# A nanobody on the ATP synthase delta chain: design review of the interface

## The covered surface

The surface covered by this binder is built mostly from helices, with one exposed strand alongside them. It is rich in charge: acidic side chains line two of the helices, lysines dot the strand, and a greasy patch centered on a phenylalanine sits between. It belongs to the chloroplastic ATP synthase delta chain from Chlorophyta, and the binder is a nanobody, a single antibody domain that makes contact through three loops, CDR1 to CDR3, and some framework.

Structures and effects alike were computed, not measured: what each mutation did was inferred from how a structure prediction model rated the interface.

Target sequence: MLAAKSIAGPRAFKASAVRAAPKAGRRTVVVMARKNEVSESYAKALVELADEKGKLEAVHADVDAVAGLMKENAKLSALIMNPVVESDKKRAVLAKIAKEAGFQQYTINWLNLLVEKDRLSLVPEICECFEDLYCQMTDTQVATLRSAVKLEQEQQFLIAKKLQELTGSKNIKLKPVIDSSLIAGFVVEYGSSQIDLSVRGQIERVADQLTKEMTAKLS

Starting nanobody: QVQLVESGGGLVQAGGSLRLSCAASESLFSRSIMGWFRQAPGPEREFVATINTGDGSTYYRNSVKGRFTISRDNAKNTVYLQMNNMKPEDTAVYYCAAALYSSGRSGYPEYYWGQGTQVTVSS

This is the structural model for those sequences.
Amino acid sequence: MLAAKSIAGPRAFKASAVRAAPKAGRRTVVVMARKNEVSESYAKALVELADEKGKLEAVHADVDAVAGLMKENAKLSALIMNPVVESDKKRAVLAKIAKEAGFQQYTINWLNLLVEKDRLSLVPEICECFEDLYCQMTDTQVATLRSAVKLEQEQQFLIAKKLQELTGSKNIKLKPVIDSSLIAGFVVEYGSSQIDLSVRGQIERVADQLTKEMTAKLS
Amino acid sequence: QVQLVESGGGLVQAGGSLRLSCAASESLFSRSIMGWFRQAPGPEREFVATINTGDGSTYYRNSVKGRFTISRDNAKNTVYLQMNNMKPEDTAVYYCAAALYSSGRSGYPEYYWGQGTQVTVSS
């Protein structure tokens, strides 16, 4: 374990170097920064290994499946994240999941490392870090597609193409969300931007224009 | 990294036939809905046909049904568009596209596009 000063290899990332940015008013952030650094380190190690071995897409699918299980299965999540549960039991459960899902050996080894280091409570955060790194490495823009009804596949292709043109990103990942408040049409949200082509949005723009015209006349 | 490569475009006489090919990487092909879109000068890009590379199910724009056939070759990770009885209005740049599905929490697709191949139908 302490011969695992290769763990100290992640100290090449040194918490102090990561915290060089201005951090006014941040006493609790120091604790959070350490947690974030640990989660980022585990995610980065797996991303880099998977990329080096030509398995980035397969490992990404595995990490995504783990994140989904943690979110959707409260009993499983509680078992895995509970520090009182024996490591051997956690390994057995994860091994069964890995076998049934067909996880890459790199993913399995990574999960076992998290058990060994008592880091399973960080899995949701680590998976988020992995997704961020994956999208950066693959030049992928994530966007949310809100619509009142499910859009057809061919419409989603065309929306993704328009987003690719607008953002300049190589790839687009669309997350469809049903939002009946839109009445009809759709809204695309990406980063801090949005494109609102919904009927609700059109009604609001007309109402705003009328208010503006009335205010100008009363001035 | 190039993931979709179109080929087979060119000039054809009205009533003739042409076959387009789209080669994909294995990882992209195996879990995708793939298809063809086209763009003539002026109008926006329009749907032509799609195929689910897993179960082989197909879907076509009404104006090409009976004339165009989308198909796949899993051994070559390639999707084909066989275009028969071509008309001048089929003249366009044809683009291959793929929606790659993954499992789990982010099982929403990633969208990929090829660079396009010109198809011209002379009268």

Residues are numbered sequentially along each chain shown. In the starting model, CDR3 did most of the work. Binder Tyr111 lay against target Gln156, Phe157, Ala160 and Leu174, hydrogen-bonded to Gln153 and Gln156, and paired backbone to backbone with strand residue Ile172. Nearby, binder Tyr108 packed against Lys175 and Pro176, while binder Glu110 sat close to target Glu57, a like charge. This design was the first baseline.

## CDR1 and the strand-facing end of CDR3

The first mutant combined S27D in CDR1 with Y101F in CDR3. The predicted effect was neutral, so the baseline stood. Ser27 had made only slight contact with target Glu57; Asp27 packed against it. Phe101 lost the hydrogen bond that Tyr101 had made to target Gln153, while binder Ile33 gained packing on Phe157. An acid beside a glutamate is an unpromising pairing, which may have offset the added contact.

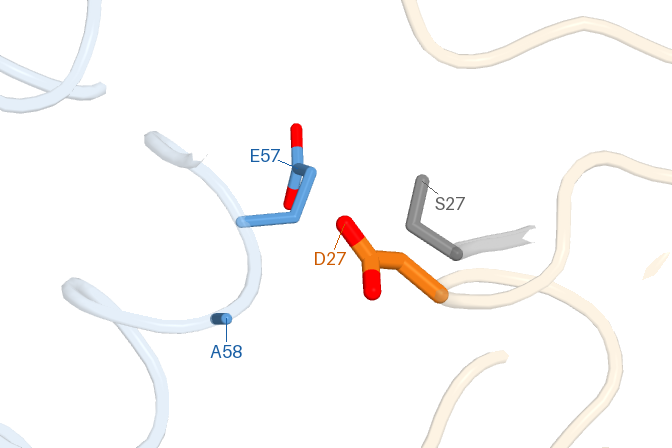
S27D in CDR1, with the old side chain in gray, the new one in orange and target residues Glu57 and Ala58 in blue. These views use one predicted model apiece and draw its polar contacts as dashes; the text counts only contacts that most of the models share.

Next came E110G and Y111A, neighbors in the CDR3 stretch that runs along the strand. The predicted effect was strongly negative, and neither was kept. Gly110 gave up Glu110's hydrogen bond to target Tyr134 and its packing on Lys173. Ala111 still touched Phe157 but lost the glutamine hydrogen bonds, the backbone pairing with Ile172 and most of the packing. The whole pose shifted, and new salt bridges from binder Glu26 to Lys55 and Arg31 to Asp62 did not make up for it. The likeliest reason is that alanine is too small to fill the space of a tyrosine, though the pair was not separated.

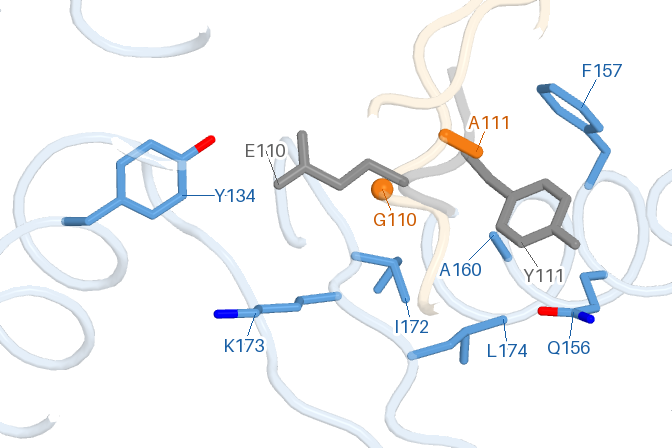
Y111A and E110G beside target residues Tyr134, Phe157, Ala160, Ile172 and Leu174.

Another mutant carried A97S, S103M, Y108M and Y111M, all in CDR3. Its predicted effect was strongly negative, and the baseline was unchanged. Before, Ala97 had packed on target Phe157, Ser103 had lightly touched the helix around Asp64, and the two tyrosines had covered the strand and Phe157. Afterwards the model could not place the binder reliably, so there are no trustworthy new contacts to read. Two aromatic rings were lost at once, which may have contributed, but the four mutations cannot be told apart.

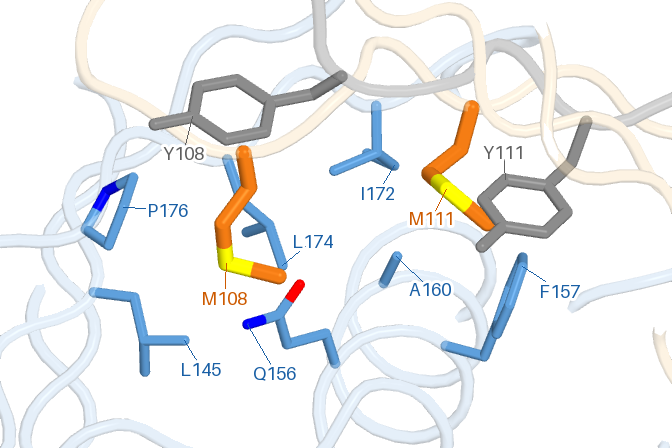
Y111M and Y108M, drawn with target residues Phe157, Ala160, Ile172, Leu174 and Pro176.

## The CDR2 edge and the acidic helices

The following mutant held L28I in CDR1, Y59K in CDR2, and L100R and G104S in CDR3. The predicted effect was positive, and all four mutations went into the new baseline. Residue 28 had no steady target contact before or after. Tyr59 had packed on target Glu154; Lys59 kept that packing and added salt bridges to Glu152 and Glu154. Leu100 had touched nothing steadily, whereas Arg100 formed a salt bridge with Glu57 and hydrogen bonds to His60 and Tyr134. Ser104 made only slight contacts. Two new positive charges facing target glutamates offer a plausible reason, though the gain belongs to the group.

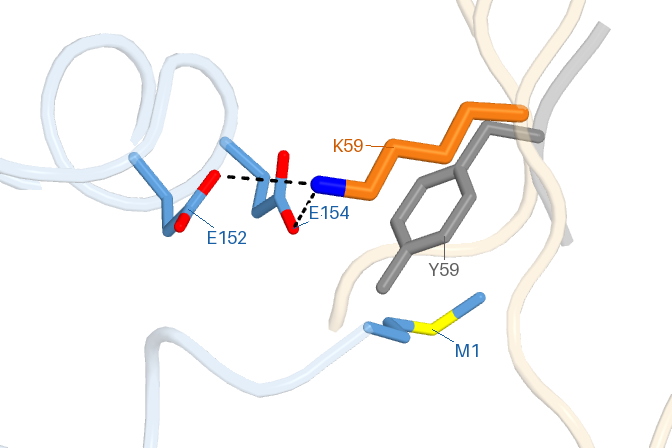
Y59K in CDR2, facing target residues Glu152 and Glu154.

S103N and E110T were then tried together in CDR3. The predicted effect was again positive, and both joined the baseline. Ser103 had only brushed Ala61 and Ala65; Asn103 packed on target Asp64 and hydrogen-bonded to it through its backbone. Glu110 had hydrogen-bonded to Tyr134 and packed on it and Lys173, but it also lay near the like charges of Glu57 and Glu131. Thr110 made only light contact with Thr140, Asn171, Ile172 and Lys173. Relief from that acidic crowding may have outweighed the lost contacts, but the two mutations were not separated.

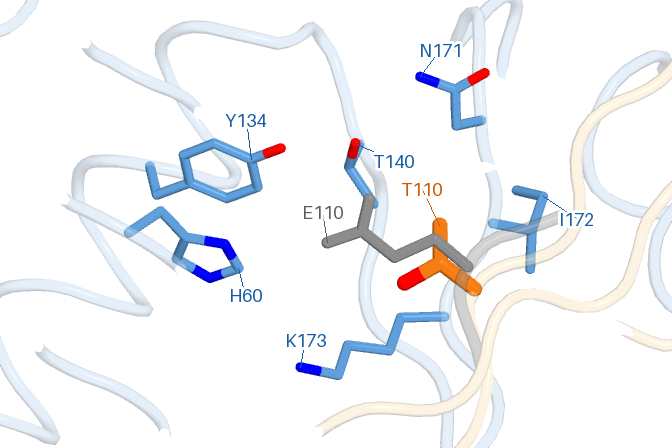
E110T in CDR3, near target residues Tyr134, Asn171, Ile172 and Lys173.

I33L in CDR1 was paired with S102L and S106T in CDR3. The predicted effect was flat, and the baseline held. Leu33 kept the packing of Ile33 on target Gln153 and Phe157, as expected for two greasy side chains of equal size. Leu102 packed on His60 and Asp64, where Ser102 had made only slight contact with Asp64. Against that, Thr106 lost Ser106's hydrogen bond to Lys71. Gains and losses seem to have roughly balanced.

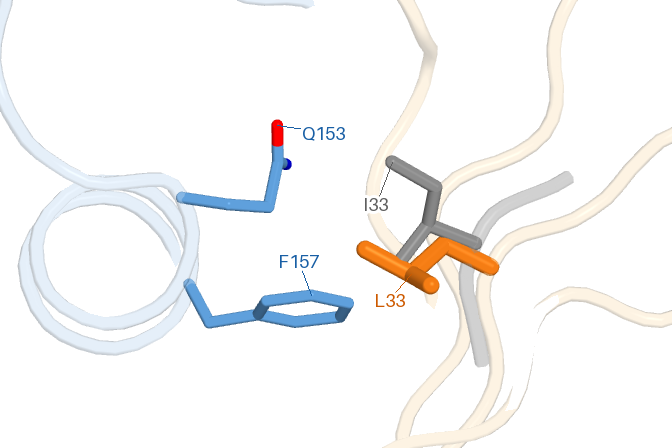
I33L in CDR1, against target residues Gln153 and Phe157.

## CDR3 between the strand and the Phe157 helix

Y101T, S106D and Y111I came next, all in CDR3. The predicted effect was negative, and none was adopted. Thr101 lost the hydrogen bond to target Gln153, and Asp106 lost the one to Lys71. Ile111 kept its packing on Phe157, Ala160 and Leu174 and its backbone pairing with Ile172, but lost contact with Gln156 and both glutamine hydrogen bonds. Isoleucine is greasy but has no aromatic ring, which may be part of the reason; the other two mutations could also have contributed.

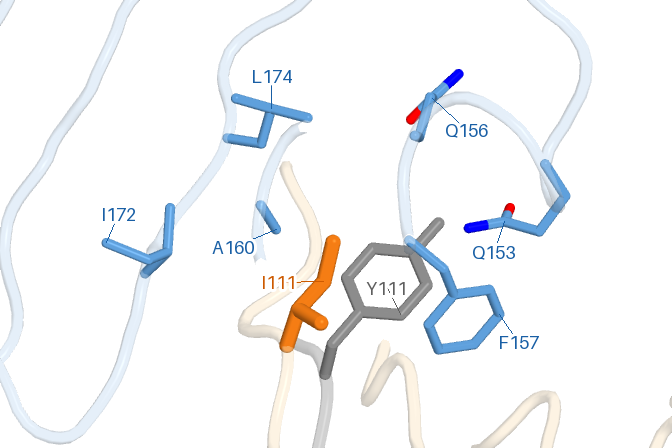
Y111I, with target residues Gln153, Gln156, Phe157, Ala160 and Leu174.

One mutant returned position 59 to its original residue, K59Y, and added Y108D and P109V in CDR3. The predicted effect was negligible, so Lys59, Tyr108 and Pro109 stayed. Tyr59 lost the salt bridges to target Glu152 and Glu154. Asp108 kept packing on Lys173 and Lys175 and formed a salt bridge with Lys173, a sensible match of opposite charges. Val109 preserved the backbone pairing with Leu174. The new charge pair may have compensated for the lost ones, so the value of Lys59 by itself remains open.

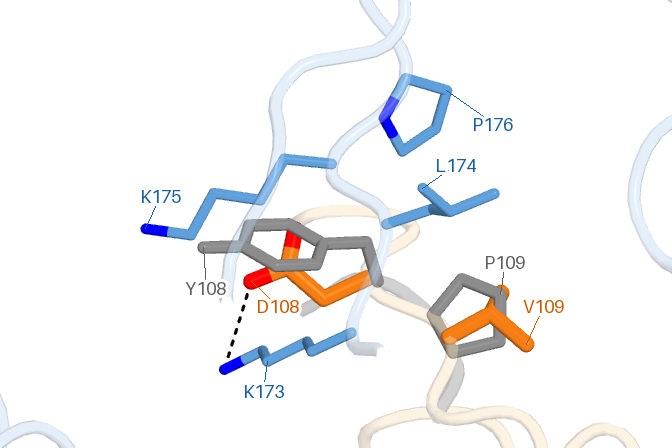
Y108D and P109V near target residues Lys173, Leu174, Lys175 and Pro176, with the old binder laid onto the new pose.

Y108F, Y111D and Y112F changed three CDR3 tyrosines together. The predicted effect was strongly negative, and the baseline was retained. Phe108 packed on target Lys175 and Pro176 but no longer on Lys173 or Leu174. Phe112 made only slight contact with Asn171, where Tyr112 had packed. Asp111 kept the backbone pairing with Ile172 and some packing on Phe157 and Ala160, yet lost the hydrogen bonds to Gln153 and Gln156. A charged carboxylate against a greasy patch is a likely liability, though not an isolated one.

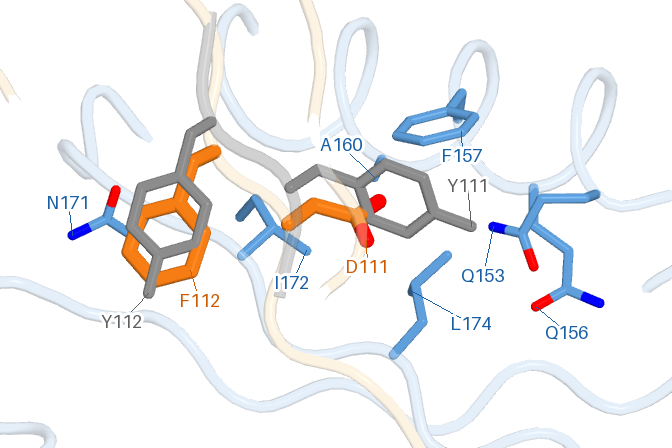
Y111D and Y112F, with target residues Phe157, Ala160, Asn171, Ile172 and Leu174.

A further CDR3 mutant combined N103S, a return to the original residue, with P109F and Y111F. The predicted effect was neutral, and the baseline did not change. Phe111 lost both glutamine hydrogen bonds but kept all of Tyr111's packing and its backbone pairing with target Ile172. Phe109 kept its pairing with Leu174 and added packing on Pro176, while Ser103 still reached Asp64. The pose shifted, and binder Arg100 exchanged its salt bridge with Glu57 for one with Asp64. Keeping an aromatic ring at 111 may have limited the damage, but the shift clouds the comparison.

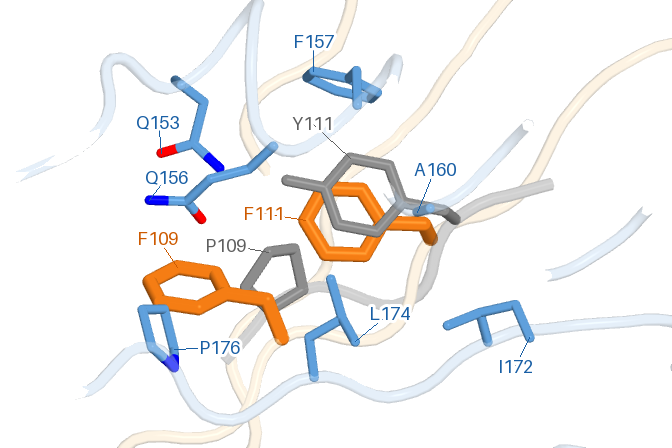
Y111F and P109F, beside target residues Gln156, Phe157, Ala160, Leu174 and Pro176.

I33H in CDR1 was then joined by Y101K and Y111R in CDR3. The predicted effect was strongly negative, and all three were dropped. His33 lost the packing on target Phe157, and Lys101 had no steady contact in place of the bond to Gln153. Arg111 kept the hydrogen bonds to Gln153 and Gln156, the backbone pairing with Ile172 and most of the packing, but not the contact with Leu174. Polar or charged side chains probably suit this greasy patch poorly, even when hydrogen bonds survive.

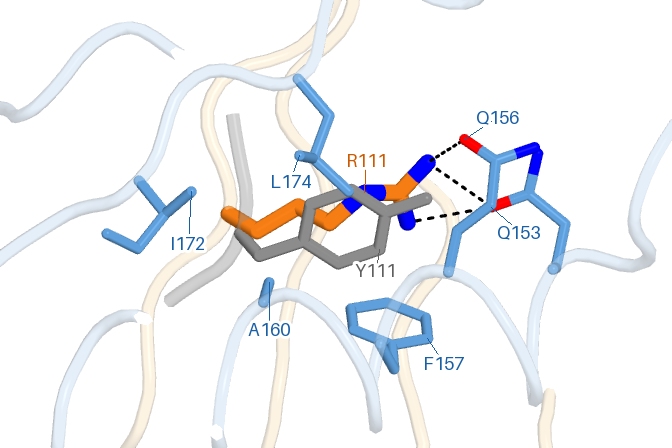
Y111R, with target residues Gln153, Gln156, Phe157, Ala160 and Leu174.

## The rim: CDR1 and the CDR3 turn

S30R in CDR1 was combined with R105S and P109T in CDR3. The predicted effect was positive, and all three entered the baseline. Ser30 had made no steady contact; Arg30 packed on target Ala65. Arg105 had packed on Glu72 and hydrogen-bonded to it through its backbone, whereas Ser105 hydrogen-bonded to Lys173. Thr109 kept the backbone pairing with Leu174. Elsewhere, binder Gln3 gained hydrogen bonds to Glu57 and Tyr134, and Ser25 gained one to Glu57, while Arg100 lost its contacts with those same two target residues. The extra polar contacts may explain the gain, but it cannot be assigned to one mutation.

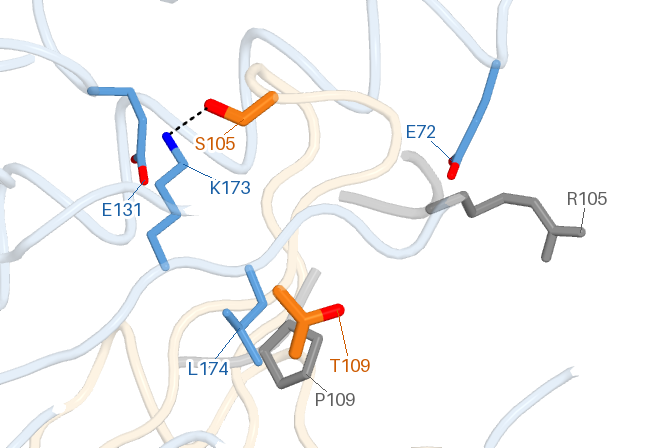
P109T and R105S, near target residues Glu72, Glu131, Lys173 and Leu174.

Y101W, T110V and Y111L followed in CDR3. The predicted effect was negative, leaving the baseline in place. Trp101 lost the hydrogen bond to target Gln153 and only grazed Asp64. Val110 packed on Tyr134 instead of Lys173. Leu111 still covered Phe157 and Ala160, but lost the glutamine hydrogen bonds, the contact with Leu174 and the backbone pairing with Ile172. As with isoleucine, a greasy side chain without a ring may be a poor stand-in for tyrosine here.

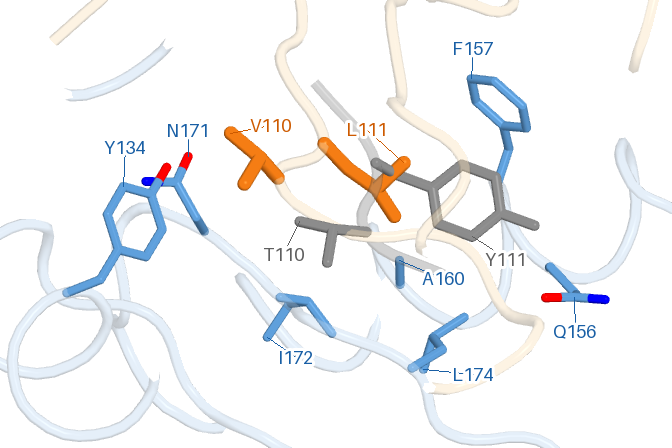
Y111L and T110V, with target residues Tyr134, Phe157, Ala160, Ile172 and Leu174.

G107Q was tried with Y111N, again in CDR3. The predicted effect was strongly negative, and neither was carried forward. Position 107 made the same slight contacts with target Leu174, Lys175 and Pro176 before and after. Asn111 kept the backbone pairing with Ile172 but packed only on Ala160. The contacts therefore point toward residue 111, where a small polar side chain probably leaves Phe157 uncovered, although the pair was never split.

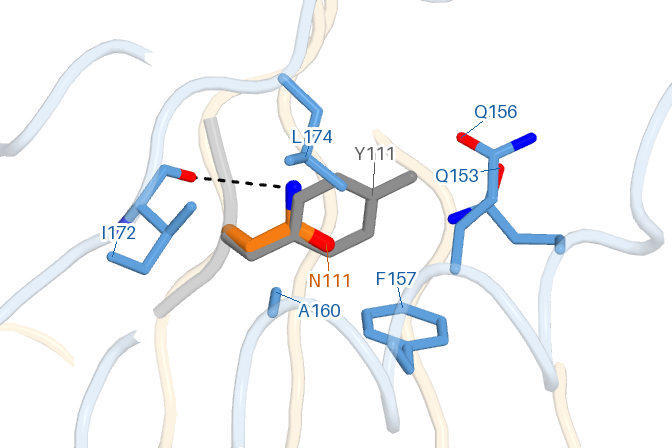
Y111N, with target residues Gln153, Gln156, Phe157, Ala160 and Leu174.

## CDR3 along the Asp64 helix

The next mutant carried A98V, N103Q, S104R and G107L. The predicted effect was negative, and the baseline remained. Positions 98 and 107 kept their slight contacts. Asn103 had bonded to target Asp64 through backbone and side chain and packed on Asp64, Ala67 and Gly68; Gln103 kept only a backbone hydrogen bond to Asp64. Arg104 lost Ser104's packing on Cys127, Glu128 and Glu131. New salt bridges from binder Arg45 to Glu165 and Arg100 to Glu57 did not compensate. The longer side chains may have fitted this close contact less well.

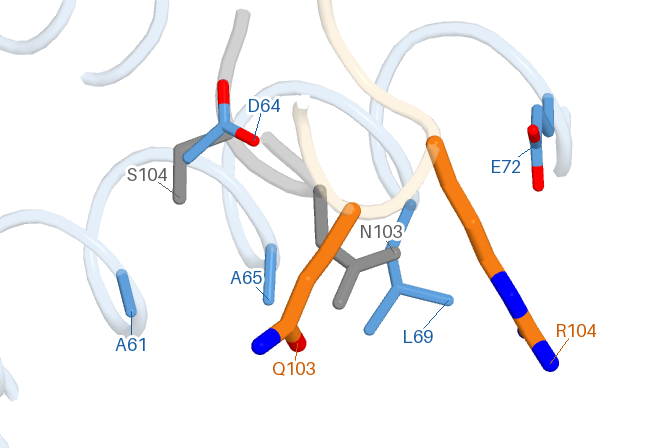
S104R and N103Q near target residues Ala61, Asp64, Ala65 and Glu72, with the old binder laid onto the new pose.

S102M and T109I were paired next. The predicted effect was negative, and both were rejected. Ser102 now hydrogen-bonded to target Asp64; Met102 lost that bond and packed on Glu131. Ile109 kept the backbone pairing with Leu174. Methionine cannot replace serine's hydrogen bond to an acid, a plausible reason, though T109I may also have contributed.

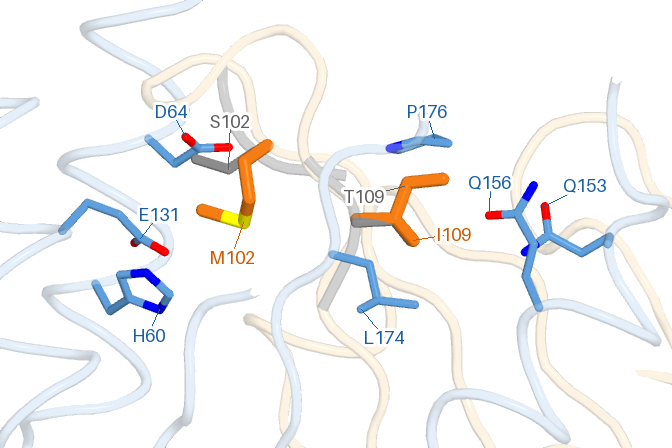
T109I and S102M, with target residues Asp64, Glu131, Leu174 and Pro176.

R30F in CDR1 was joined by Y108T and Y111R in CDR3. The predicted effect was negative, so the baseline kept Arg30 and both tyrosines. Phe30 lost the packing on target Ala65. Thr108 held on to Lys173 and Lys175 but not Val142 or Leu174. Arg111 once more kept its glutamine hydrogen bonds and backbone pairing while losing Leu174. Less greasy coverage of the strand may be the common thread.

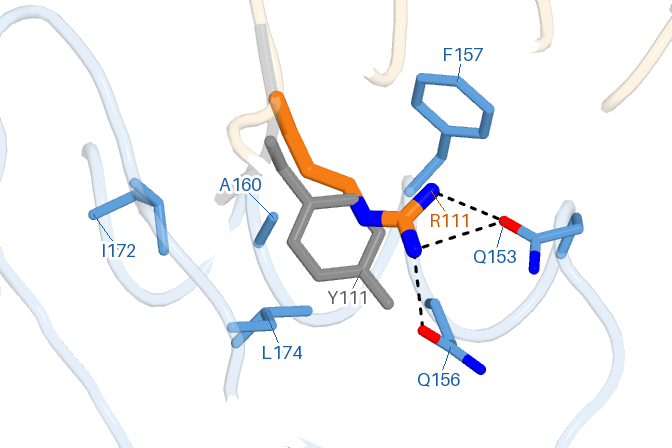
Y111R on the later baseline, with target residues Gln153, Gln156, Phe157, Ala160 and Leu174.

## The best design and what this target wants

The overall best was the baseline set by S30R, R105S and P109T, which also carried L28I, Y59K, L100R, S103N, G104S and E110T. Compared with the starting nanobody, its predicted effect was strongly positive.

Best nanobody: QVQLVESGGGLVQAGGSLRLSCAASESIFRRSIMGWFRQAPGPEREFVATINTGDGSTKYRNSVKGRFTISRDNAKNTVYLQMNNMKPEDTAVYYCAAARYSNSSSGYTTYYWGQGTQVTVSS

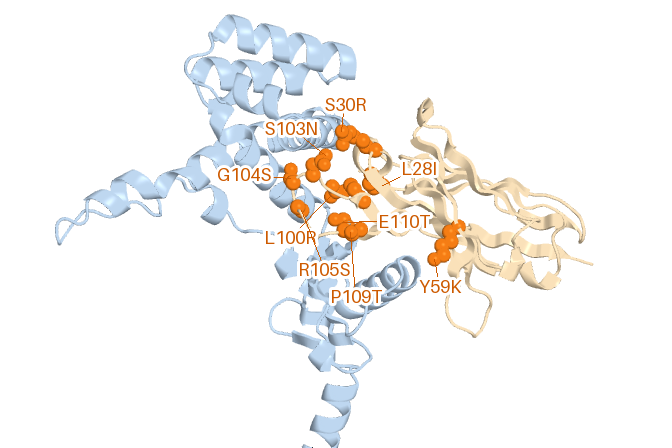
The whole final complex, with the target in pale blue, the binder in pale orange and the side chains that differ from the start as orange spheres.

The predictions favor an aromatic side chain at binder position 111, lying over target Phe157, Ala160 and Leu174. Tyrosine was never bettered. Phenylalanine was the only replacement to come through without a predicted loss, while alanine, methionine, isoleucine, leucine, aspartate, asparagine and arginine all appeared in mutants that fared worse. Keeping the hydrogen bonds to Gln153 and Gln156 did not rescue arginine. Each of these changes had company, so the pattern is strong but not proof.

Around that anchor, the predictions favor a greasy residue at 33, where isoleucine and leucine looked interchangeable, and small or compact polar residues along the Asp64 helix: serine at 102 and 104, asparagine at 103. Long side chains at 103 and 104 are best avoided, with the caution that they were tested in groups. At 110, threonine looks preferable to a glutamate near target Glu57 and Glu131.

Lysine at 59 and arginine at 100 match the target's acidic residues, but the benefit of each alone is unproven. Position 109 tolerated several side chains while its backbone stayed paired with Leu174, and threonine is the one to keep. Position 108 remains unsettled: tyrosine covers the strand well, yet aspartate can pair with Lys173. The clearest next step would be to test these positions one mutation at a time.